The surface covered by this binder had two characters. One part was a helical patch of leucines and alanines with a lysine at its edge; the other was a spread of aspartates and a glutamate, with an arginine on a loop also within reach. Both belonged to the target, an IrrE N-terminal-like domain-containing protein from Betaproteobacteria.

The target sequence: MAGKNRVTLRAHAEQLLPLLRQEGCYNTGRGPDFLNTTHLLENVLQRAGYSFHPDDSGSLQQTVAFAVPEQKLIVIREDIYDALLDDDPFARYTVVHEFSHIFLQHAVTLHRNAILGDHHWWEDSEWQANNLAAEILMPVEVVRRLGGKPLLIQAACGVSSKAAGYRVDNLKREGVLSD

The starting minibinder, 77 residues long: SKREELKEIIRGFIQNTINVIKKTITSIKELTKAIAEGGGYSEEEMAEKMRLLPIAIARYFDQVEFLAQLIEELKSL

Here is the predicted structure of the unmutated complex.
């Protein structure tokens, strides 16, 4: 399951990344591989009809963010939104995770008959969103170009040390990176 | 060469990290001044500044360590 789903998610990311670049998501001054997640949230998704709301009520508690697709709304805990504006890696990953849910839900809608024959969407949704977020933030091409060095991936992609390490370990396990 | 290209990339990461550290230092200075002087801030505004100060300080130390790691990586090439 995981191997087959990961190949599919990588193909989605390969189609998506050029579109994000065309939308200006890599014009940050932080390097060509540093995704502007604030731009993604505030501009790209807004043009797709999605609004966002920083929640200052405290009602979200342990939930950091979620999407409400039927209202075309993304709700983000206020402290996470504040951290996003400071390029915090966790906040950045959170936004791309929610974007991945939205993208995968639209992709399922457009190709439902082919996808429904392979697996149940709700069984894999969090795993898929996390893995698509990793593919978007830390593309295989970028990881290879940086020699699979977690420190350099962290710097280039704006992810945590832990996320970069997991990415490298997983790609080595898949045979995508040599040891 | 590929080695020289990688060095230039790492130099870019170092400069970006220096710029981020400068912004964090500015934030720490502004928060420290506001807390020390008070005046003109509501209780709620002051509580927020007191919450943010230790966060900014922790961020500064993380950024300095990250910078040291990038410099060491550059030296290793």
């Amino acid at each position: 399951m995981a191997g087959k789903n990961r190949v599919t998610l990588r193909a989605h990311a390969e189609q998506l990344l050029p579109l994000l670049r065309q939308e200006g998501c890599y014009n940050t001054g932080r390097g060509p591989d540093f995704l502007n997640t604030t731009h993604l949230l505030e501009n790209v998704l807004q043009r797709a009809g999605y609004s966002f709301h920083p929640d200052d009520s405290g009602s979200l508690q342990q939930t950091v963010a979620f999407a409400v697709p039927e209202q075309k709304l993304i709700v983000i805990r206020e402290d996470i939104y504040d951290a996003l504006l400071d390029d915090d890696p966790f906040a950045r990953y959170t936004v791309v995770h929610e974007f991945s849910h939205i993208f995968l839900q639209h992709a399922v809608t457009l190709h439902r008959n082919a996808i429904l024959g392979d697996h149940h969407w709700w069984e894999d949704s969090e795993w898929q969103a996390n893995n698509l977020a990793a593919e978007i933030l830390m593309p295989v091409e970028v990881v290879r170009r940086l020699g699979g060095k977690p420190l350099l991936i962290q710097a280039a992609c704006g992810v945590s040390s832990k996320a970069a390490g997991y990415r490298v370990d997983n790609l080595k396990r898949e045979g995508v990176l040599s040891d | 060469s590929k080695r020289e290209e990688l060095k230039e990339i790492i130099r870019g990461f170092i400069q970006n990290t220096i710029n981020v550290i400068k912004k964090t230092i500015t934030s720490i200075k502004e928060l420290t001044k506001a807390i020390a002087e008070g005046g003109g801030y509501s209780e709620e505004e002051m509580a927020e500044k007191m919450r943010l100060l230790p966060i900014a300080i922790a961020r500064y130390f993380d950024q300095v360590e990250f910078l040291a790691q990038l410099i060491e990586e550059l030296k290793s090439l």

Every structure and outcome here came from computation, and nothing was measured in an assay. Each step mutated the best binder so far, which I'll call the baseline.

## Step 1: Positions 59, 70 and 73

We began with p.Arg59Lys, p.Leu70Val and p.Glu73Asp, all in the binder's second helix. Arg59 had formed a salt bridge with target Asp86, and Glu73 with target Lys149, while Leu70 and Glu73 lay against target Leu151.

The prediction marked this trio as strongly affinity-reducing, so the baseline stood. The variant could not be placed reliably on the target. Each side chain kept its chemical class but became shorter, so reach may have mattered.

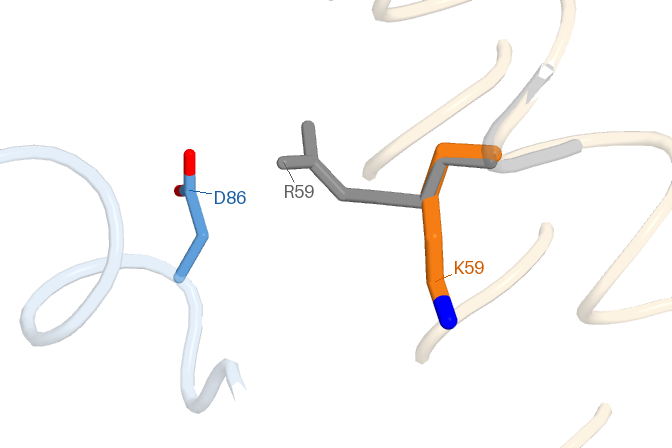
Here p.Arg59Lys is overlaid on the earlier pose beside target Asp86, with the old side chain gray, the new one orange and the target blue. Only one of the repeated predictions is pictured each time, with dashes for its possible hydrogen bonds; the text goes by what most predictions agree on, which may be fewer bonds.

## Step 2: Positions 6 and 48

Next came p.Leu6Met in the first helix and p.Glu48Lys in the second. Leu6 had only grazed target Leu152, and Glu48 had sat near target Asp82, another negative charge.

Owing to these mutations, the modelled complex strengthened greatly, and both were kept. Met6 nestled against target Leu146 and Leu152, while Lys48 formed salt bridges with target Glu78 and Asp82. Longer hydrophobic reach and the exchange of repulsion for attraction could both have contributed.

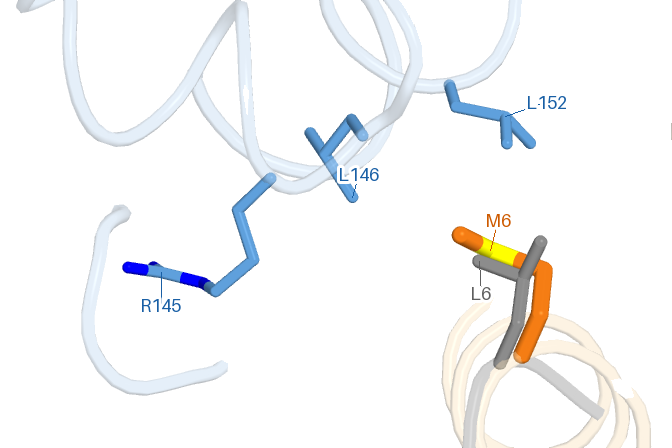
The mutation p.Leu6Met appears with target Arg145, Leu146 and Leu152.

## Step 3: Positions 44, 56 and 59

The second helix then received p.Glu44Lys, p.Ala56Lys and p.Arg59Asn. Of the old residues, only Arg59 had a steady partner, target Asp86.

By the model's reckoning, this variant was a stronger binder, and it became the baseline. Lys44 paired with target Asp56, and Lys56 took over target Asp86 as Asn59 let go. Positive charge spread along the acidic surface apparently outweighed any cost of losing the arginine.

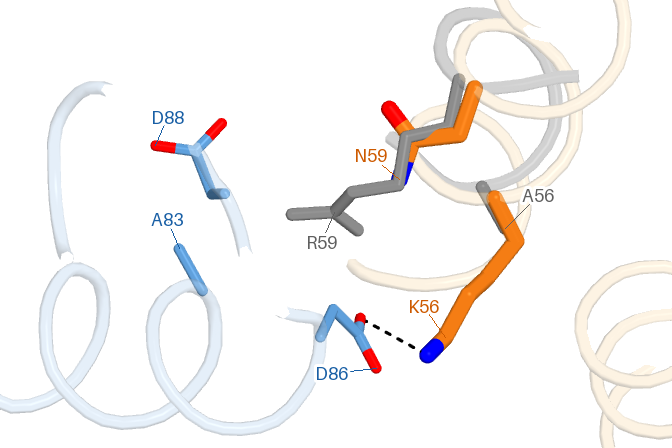
The mutations p.Arg59Asn and p.Ala56Lys appear with target Ala83, Asp86 and Asp88.

## Step 4: Positions 13, 66 and 70

This step combined p.Phe13Asp, p.Phe66Tyr and p.Leu70Ile. From the first helix, Phe13 had covered target Leu146, Leu152, Ala155 and Ala156. From the second, Phe66 had met target Leu151, Gln154 and Ala155, sharing Leu151 with Leu70.

Set against the baseline, its predicted binding was judged far worse, and no trustworthy pose emerged. Burying an aspartate among hydrophobic groups was a plausible cost, though the other mutations could have shared the blame.

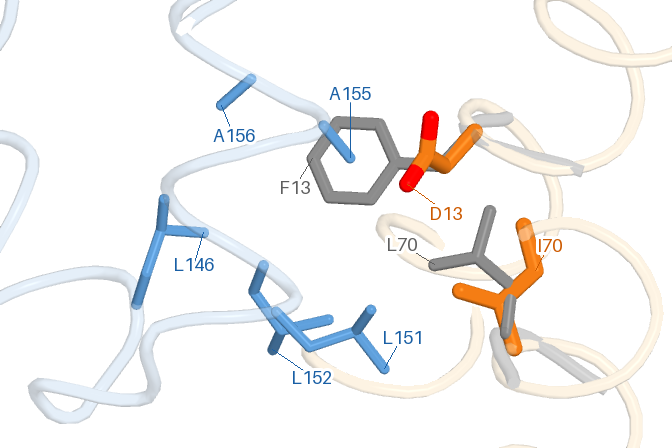
Overlaid on the earlier pose, p.Phe13Asp and p.Leu70Ile appear with target Leu146, Leu151, Leu152, Ala155 and Ala156.

## Step 5: Positions 66 and 77

Here p.Phe66Tyr came with p.Leu77Ile. Phe66 had rested on target Leu151, Gln154 and Ala155, and the binder's terminal Leu77 had brushed target Lys149.

Under this pair, predicted affinity moved sharply downward. Tyr66 kept those neighbours and added hydrogen bonds to the backbone of target Leu151 and Ala155, while Ile77 had no lasting contact. The contacts did not explain the drop, although stripping water from a hydroxyl can cost more than its new bonds repay.

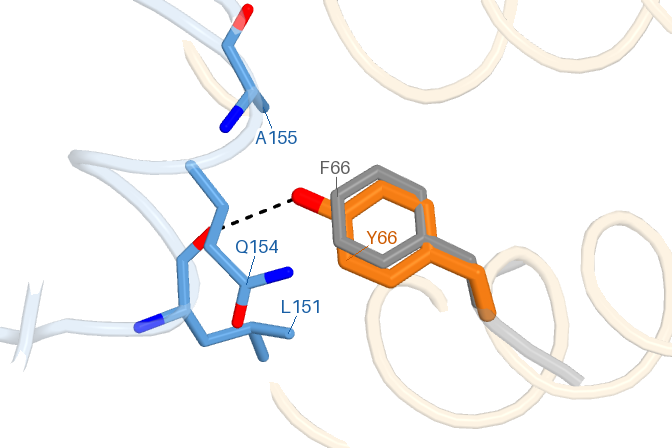
The mutation p.Phe66Tyr is shown with target Leu151, Gln154 and Ala155.

## Step 6: Positions 10, 70 and 73

Then came p.Ile10Val, p.Leu70Lys and p.Glu73Gln. Ile10, in the first helix, had touched target Leu152; Leu70 and Glu73 had touched target Leu151, with Glu73 also bridging to target Lys149.

The computed verdict was strongly affinity-reducing, with no dependable pose. Thinner hydrophobic packing and a more positive surface near target Lys149 were both possible causes.

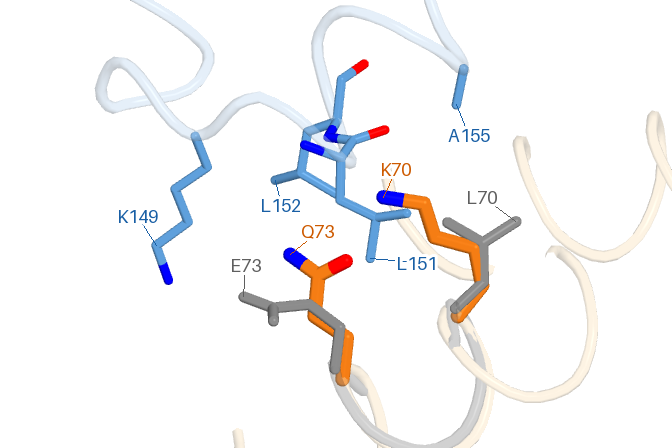
Overlaid on the earlier pose, p.Glu73Gln and p.Leu70Lys appear with target Lys149, Leu151, Leu152 and Ala155.

## Step 7: Positions 6, 13 and 48

This variant carried p.Met6Gln, p.Phe13Trp and p.Lys48Tyr. Met6 and Phe13 had shared target Leu146 and Leu152, and Lys48 had paired with target Glu78 and Asp82.

With these mutations, the predicted complex weakened greatly. Gln6 disengaged, Trp13 missed target Leu146, and Tyr48 traded its salt bridges for packing and a hydrogen bond to target Asp82. Elsewhere, binder Ile10 and Asn16 lost contacts, while Lys23 gained a bridge to target Asp86, suggesting that the interface had shifted.

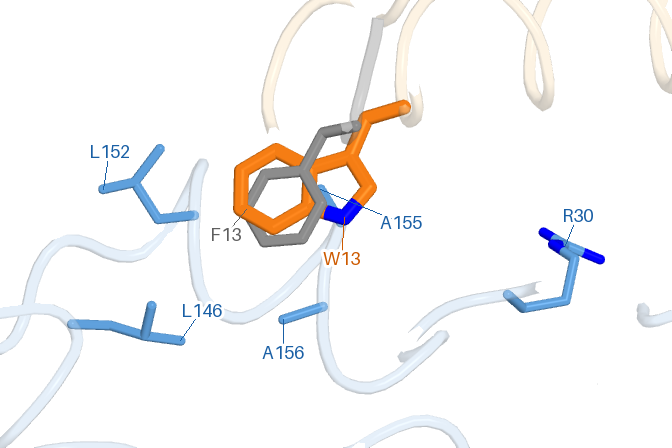
The mutation p.Phe13Trp appears with target Arg30, Leu146, Leu152, Ala155 and Ala156.

## Step 8: Positions 48, 66 and 69

The second helix took p.Lys48Val, p.Phe66Asn and p.Gln69Phe. Lys48 had engaged target Glu78 and Asp82, while Phe66 and Gln69 had both leaned on target Leu151.

The model reckoned this a far weaker binder than the baseline and could not settle its position. Removing a charge from one patch and an aromatic ring from the other may have loosened both.

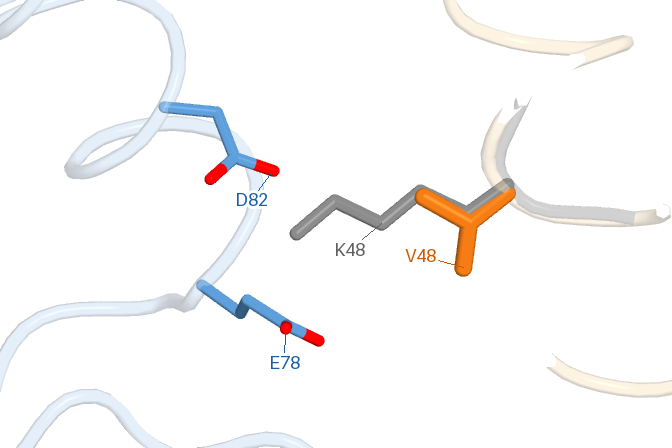
Overlaid on the earlier pose, p.Lys48Val appears with target Glu78 and Asp82.

## Step 9: Positions 48, 56 and 66

Next were p.Lys48Glu, p.Lys56Ala and p.Phe66Leu. The lysines had bridged to target Glu78, Asp82 and Asp86, and Phe66 had covered target Leu151, Gln154 and Ala155.

Compared with the baseline, computed binding was judged far worse. Glu48 faced like charges on target Glu78 and Asp82, Ala56 had no partner, and Leu66 kept the ring's neighbours. New hydrogen bonds appeared, but probably could not offset the repulsion and lost salt bridges.

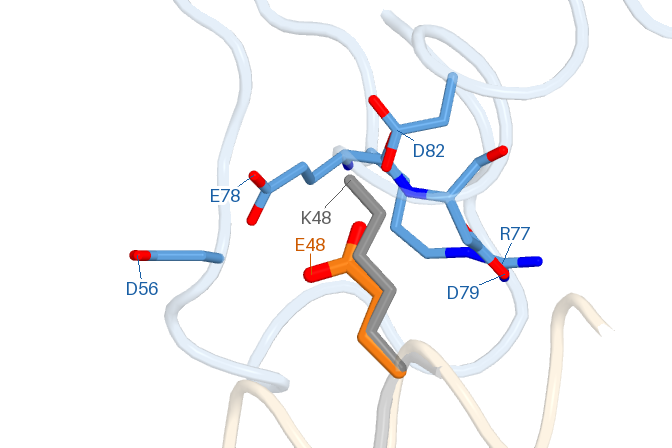
With the old binder overlaid on the new pose, p.Lys48Glu appears beside target Asp56, Arg77, Glu78, Asp79 and Asp82.

## Step 10: Positions 20 and 60

This step paired p.Val20Gln in the first helix with p.Tyr60Phe in the second. Val20 had just reached target Arg30, and Tyr60 had no regular contact.

Under these mutations, predicted affinity hardly moved, and the baseline stayed. Gln20 lay more fully against target Arg30, apparently to little net effect, while Phe60 remained out of contact.

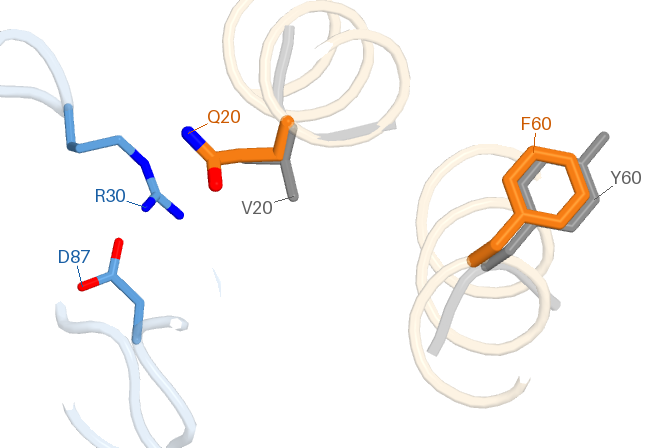
The mutations p.Val20Gln and p.Tyr60Phe appear with target Arg30 and Asp87.

## Step 11: Positions 20 and 44

With p.Val20Ala and p.Lys44Glu, the residues replaced had made a glancing contact with target Arg30 and a salt bridge with target Asp56, respectively.

The prediction labelled the pair affinity-reducing. Ala20 fell short of the target, and Glu44 put negative charge beside target Asp56. The charge reversal seemed the likelier cause, though it was not tested alone.

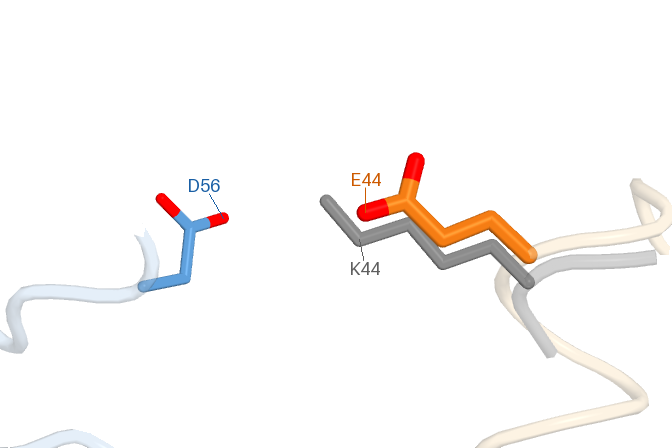
The mutation p.Lys44Glu is shown with target Asp56.

## Step 12: Positions 59 and 77

Then came p.Asn59Arg and p.Leu77Thr. Asn59 had lacked a steady partner, and Leu77 had only skimmed target Lys149.

Owing to this pair, the modelled complex strengthened, giving a new baseline. Arg59 lay against target Asp86 and bridged to both Asp86 and Asp88, while Thr77 stayed free. Arginine's broad, charged tip can span neighbouring carboxylates, which probably explained the gain.

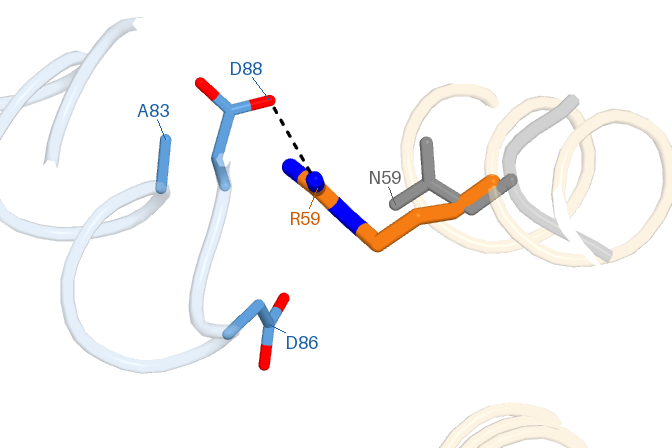
The mutation p.Asn59Arg appears with target Ala83, Asp86 and Asp88.

## Step 13: Positions 6 and 13

The first helix received p.Met6Arg and p.Phe13Tyr. Both old residues had pressed against target Leu146 and Leu152, with Phe13 also covering target Ala155 and Ala156.

By the model's estimate, this was a far weaker binder than the baseline. Arg6 retained only target Leu152, whereas Tyr13 kept all the ring's neighbours. So small a contact change hardly explained the result; polar groups may have been costly on this hydrophobic patch.

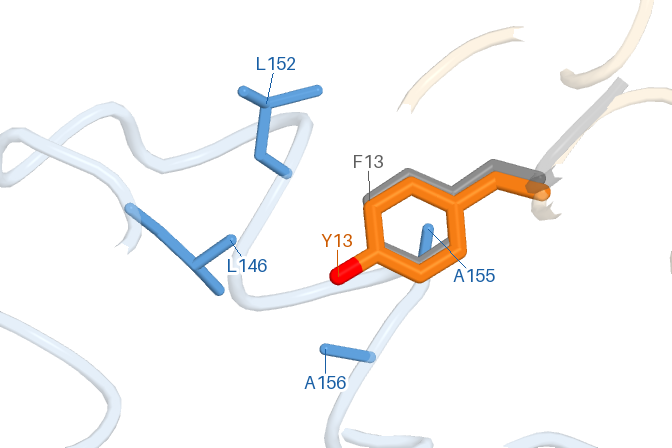
The mutation p.Phe13Tyr appears with target Leu146, Leu152, Ala155 and Ala156.

## Step 14: Positions 6, 56 and 65

This variant combined p.Met6Leu, p.Lys56Ala and p.Glu65Asp. Met6 had reached target Leu146 and Leu152, Lys56 had paired with target Asp86, and Glu65, in the second helix, had no stable contact.

Weighed against the baseline, its predicted binding was worse. Leu6 merely grazed target Leu152, and neither Ala56 nor Asp65 engaged. Binder Phe13, Val20 and Arg59 also lost their hold on target Leu146, Arg30 and Asp88, respectively, so the shorter side chains may have unsettled the wider interface.

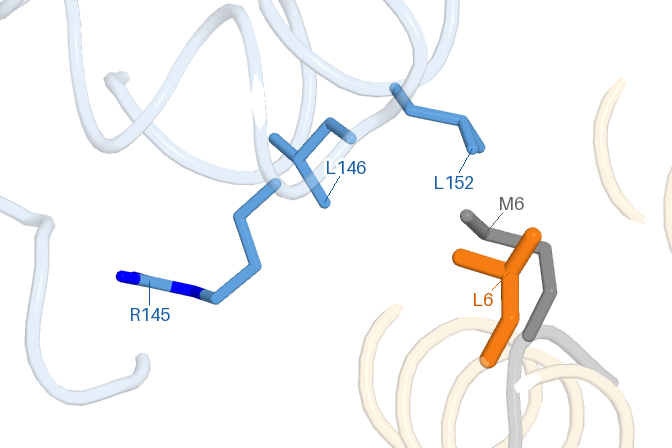
The mutation p.Met6Leu is shown with target Arg145, Leu146 and Leu152.

## Step 15: Positions 10, 13 and 59

Next were p.Ile10Phe, p.Phe13Met and p.Arg59Pro. Ile10 and Phe13 had sat on the patch around target Leu152, and Arg59 had spanned target Asp86 and Asp88.

Under these mutations, expected affinity fell steeply, leaving no credible pose to inspect. Proline removed a charge and may have distorted the second helix, while the reshaped hydrophobic pair may have fitted poorly.

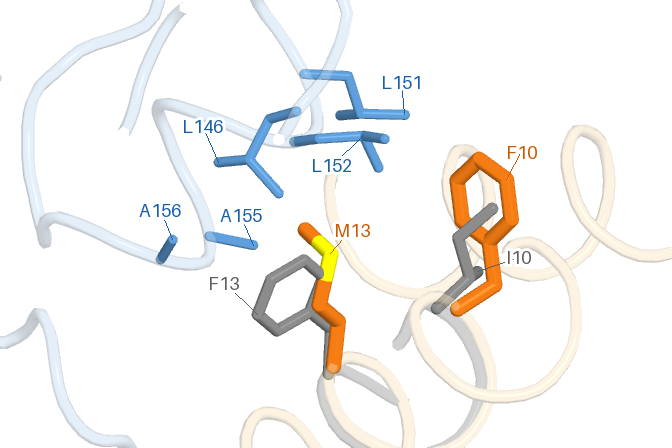
Overlaid on the earlier pose, p.Phe13Met and p.Ile10Phe appear with target Leu146, Leu151, Leu152, Ala155 and Ala156.

## Step 16: Positions 59, 66 and 77

This step brought p.Arg59Phe, p.Phe66Met and p.Thr77Glu. Arg59 had bridged to target Asp86 and Asp88, Phe66 had covered target Leu151, Gln154 and Ala155, and Thr77 had been free.

The model classed the set as affinity-reducing. Phe59 rested on target Asp87, Asp88 and Pro89, Met66 missed target Leu151, and Glu77 paired with target Lys149. That new bridge apparently could not repay the losses, which included first-helix contacts with target Leu146 and Arg30.

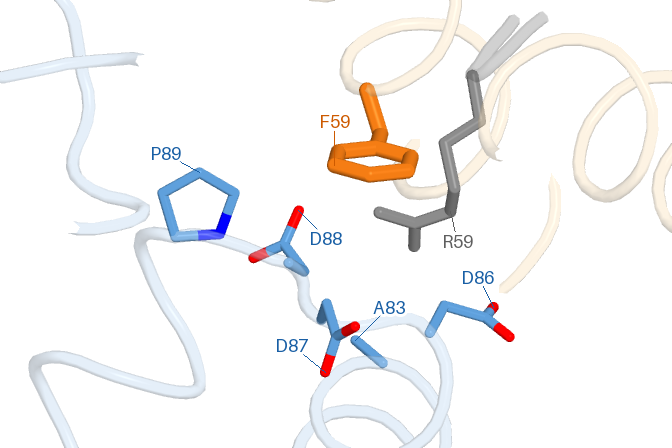
The mutation p.Arg59Phe appears with target Ala83, Asp86, Asp87, Asp88 and Pro89.

## Step 17: Positions 20, 52 and 69

Here the mutations were p.Val20Glu, p.Leu52Glu and p.Gln69Ile. Val20 had contacted target Arg30, while Leu52 and Gln69, in the second helix, had met target Asp82 and Leu151, respectively.

With this trio, the predicted complex weakened. Glu20 bridged to target Arg30 but sat near target Asp87, and Glu52 approached target Asp82. Ile69 kept target Leu151, while Phe13 lost target Leu146. Repulsion between acids probably outweighed the added bridge.

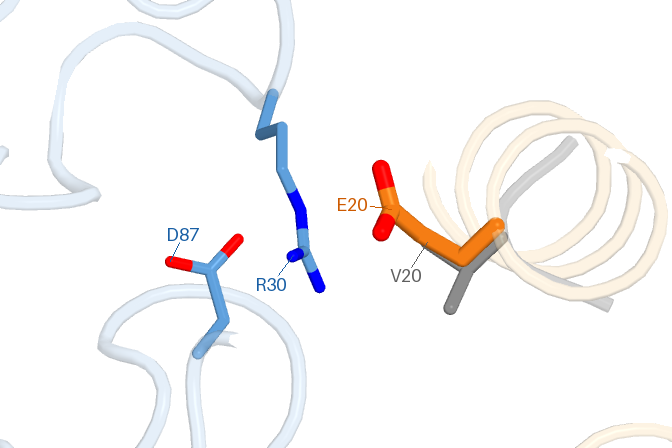
The mutation p.Val20Glu is shown with target Arg30 and Asp87.

## What the predictions favored

The best design overall came from step 12, with predicted binding far better than the start's and a confidently modelled interface. It carried p.Leu6Met, p.Glu44Lys, p.Glu48Lys, p.Ala56Lys and p.Leu77Thr, with the original Arg59 restored.

Its sequence: SKREEMKEIIRGFIQNTINVIKKTITSIKELTKAIAEGGGYSEKEMAKKMRLLPIKIARYFDQVEFLAQLIEELKST

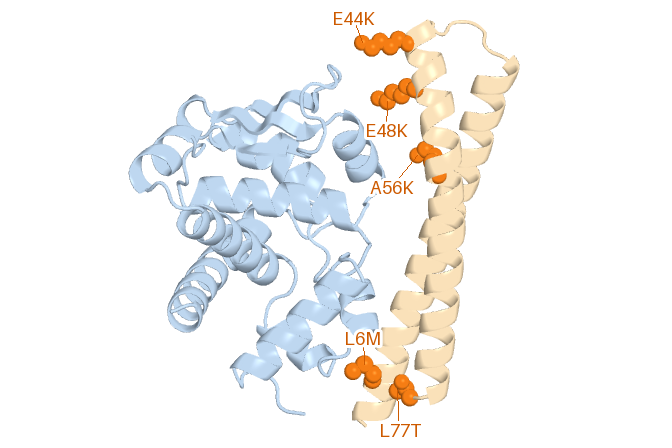
The whole final complex shows the target in pale blue and the binder in pale orange, with side chains that differ from the start as orange spheres.

Because mutations always came in groups, the preferences at single positions remained inferences. Against the target's leucine and alanine patch, the predictions favored nonpolar binder residues: a long methionine at 6, isoleucine at 10, leucine at 70, and phenylalanines at 13 and 66. At the margins, binder Gln69 and Glu73 flanked target Leu151, and Glu73 paired with target Lys149. Binder Asn16 hydrogen-bonded to the backbone of target Arg30, with Val20 alongside.

Against the acidic surface, they favored long, positive side chains: Lys44 for target Asp56, Lys48 for target Glu78 and Asp82, Lys56 for target Asp86, and Arg59 for target Asp86 and Asp88, with an uncharged Leu52 over target Asp82.

They disfavored variants that set acids opposite acids, put proline in the second helix, or brought charge or polarity onto the hydrophobic patch, even a tyrosine's hydroxyl.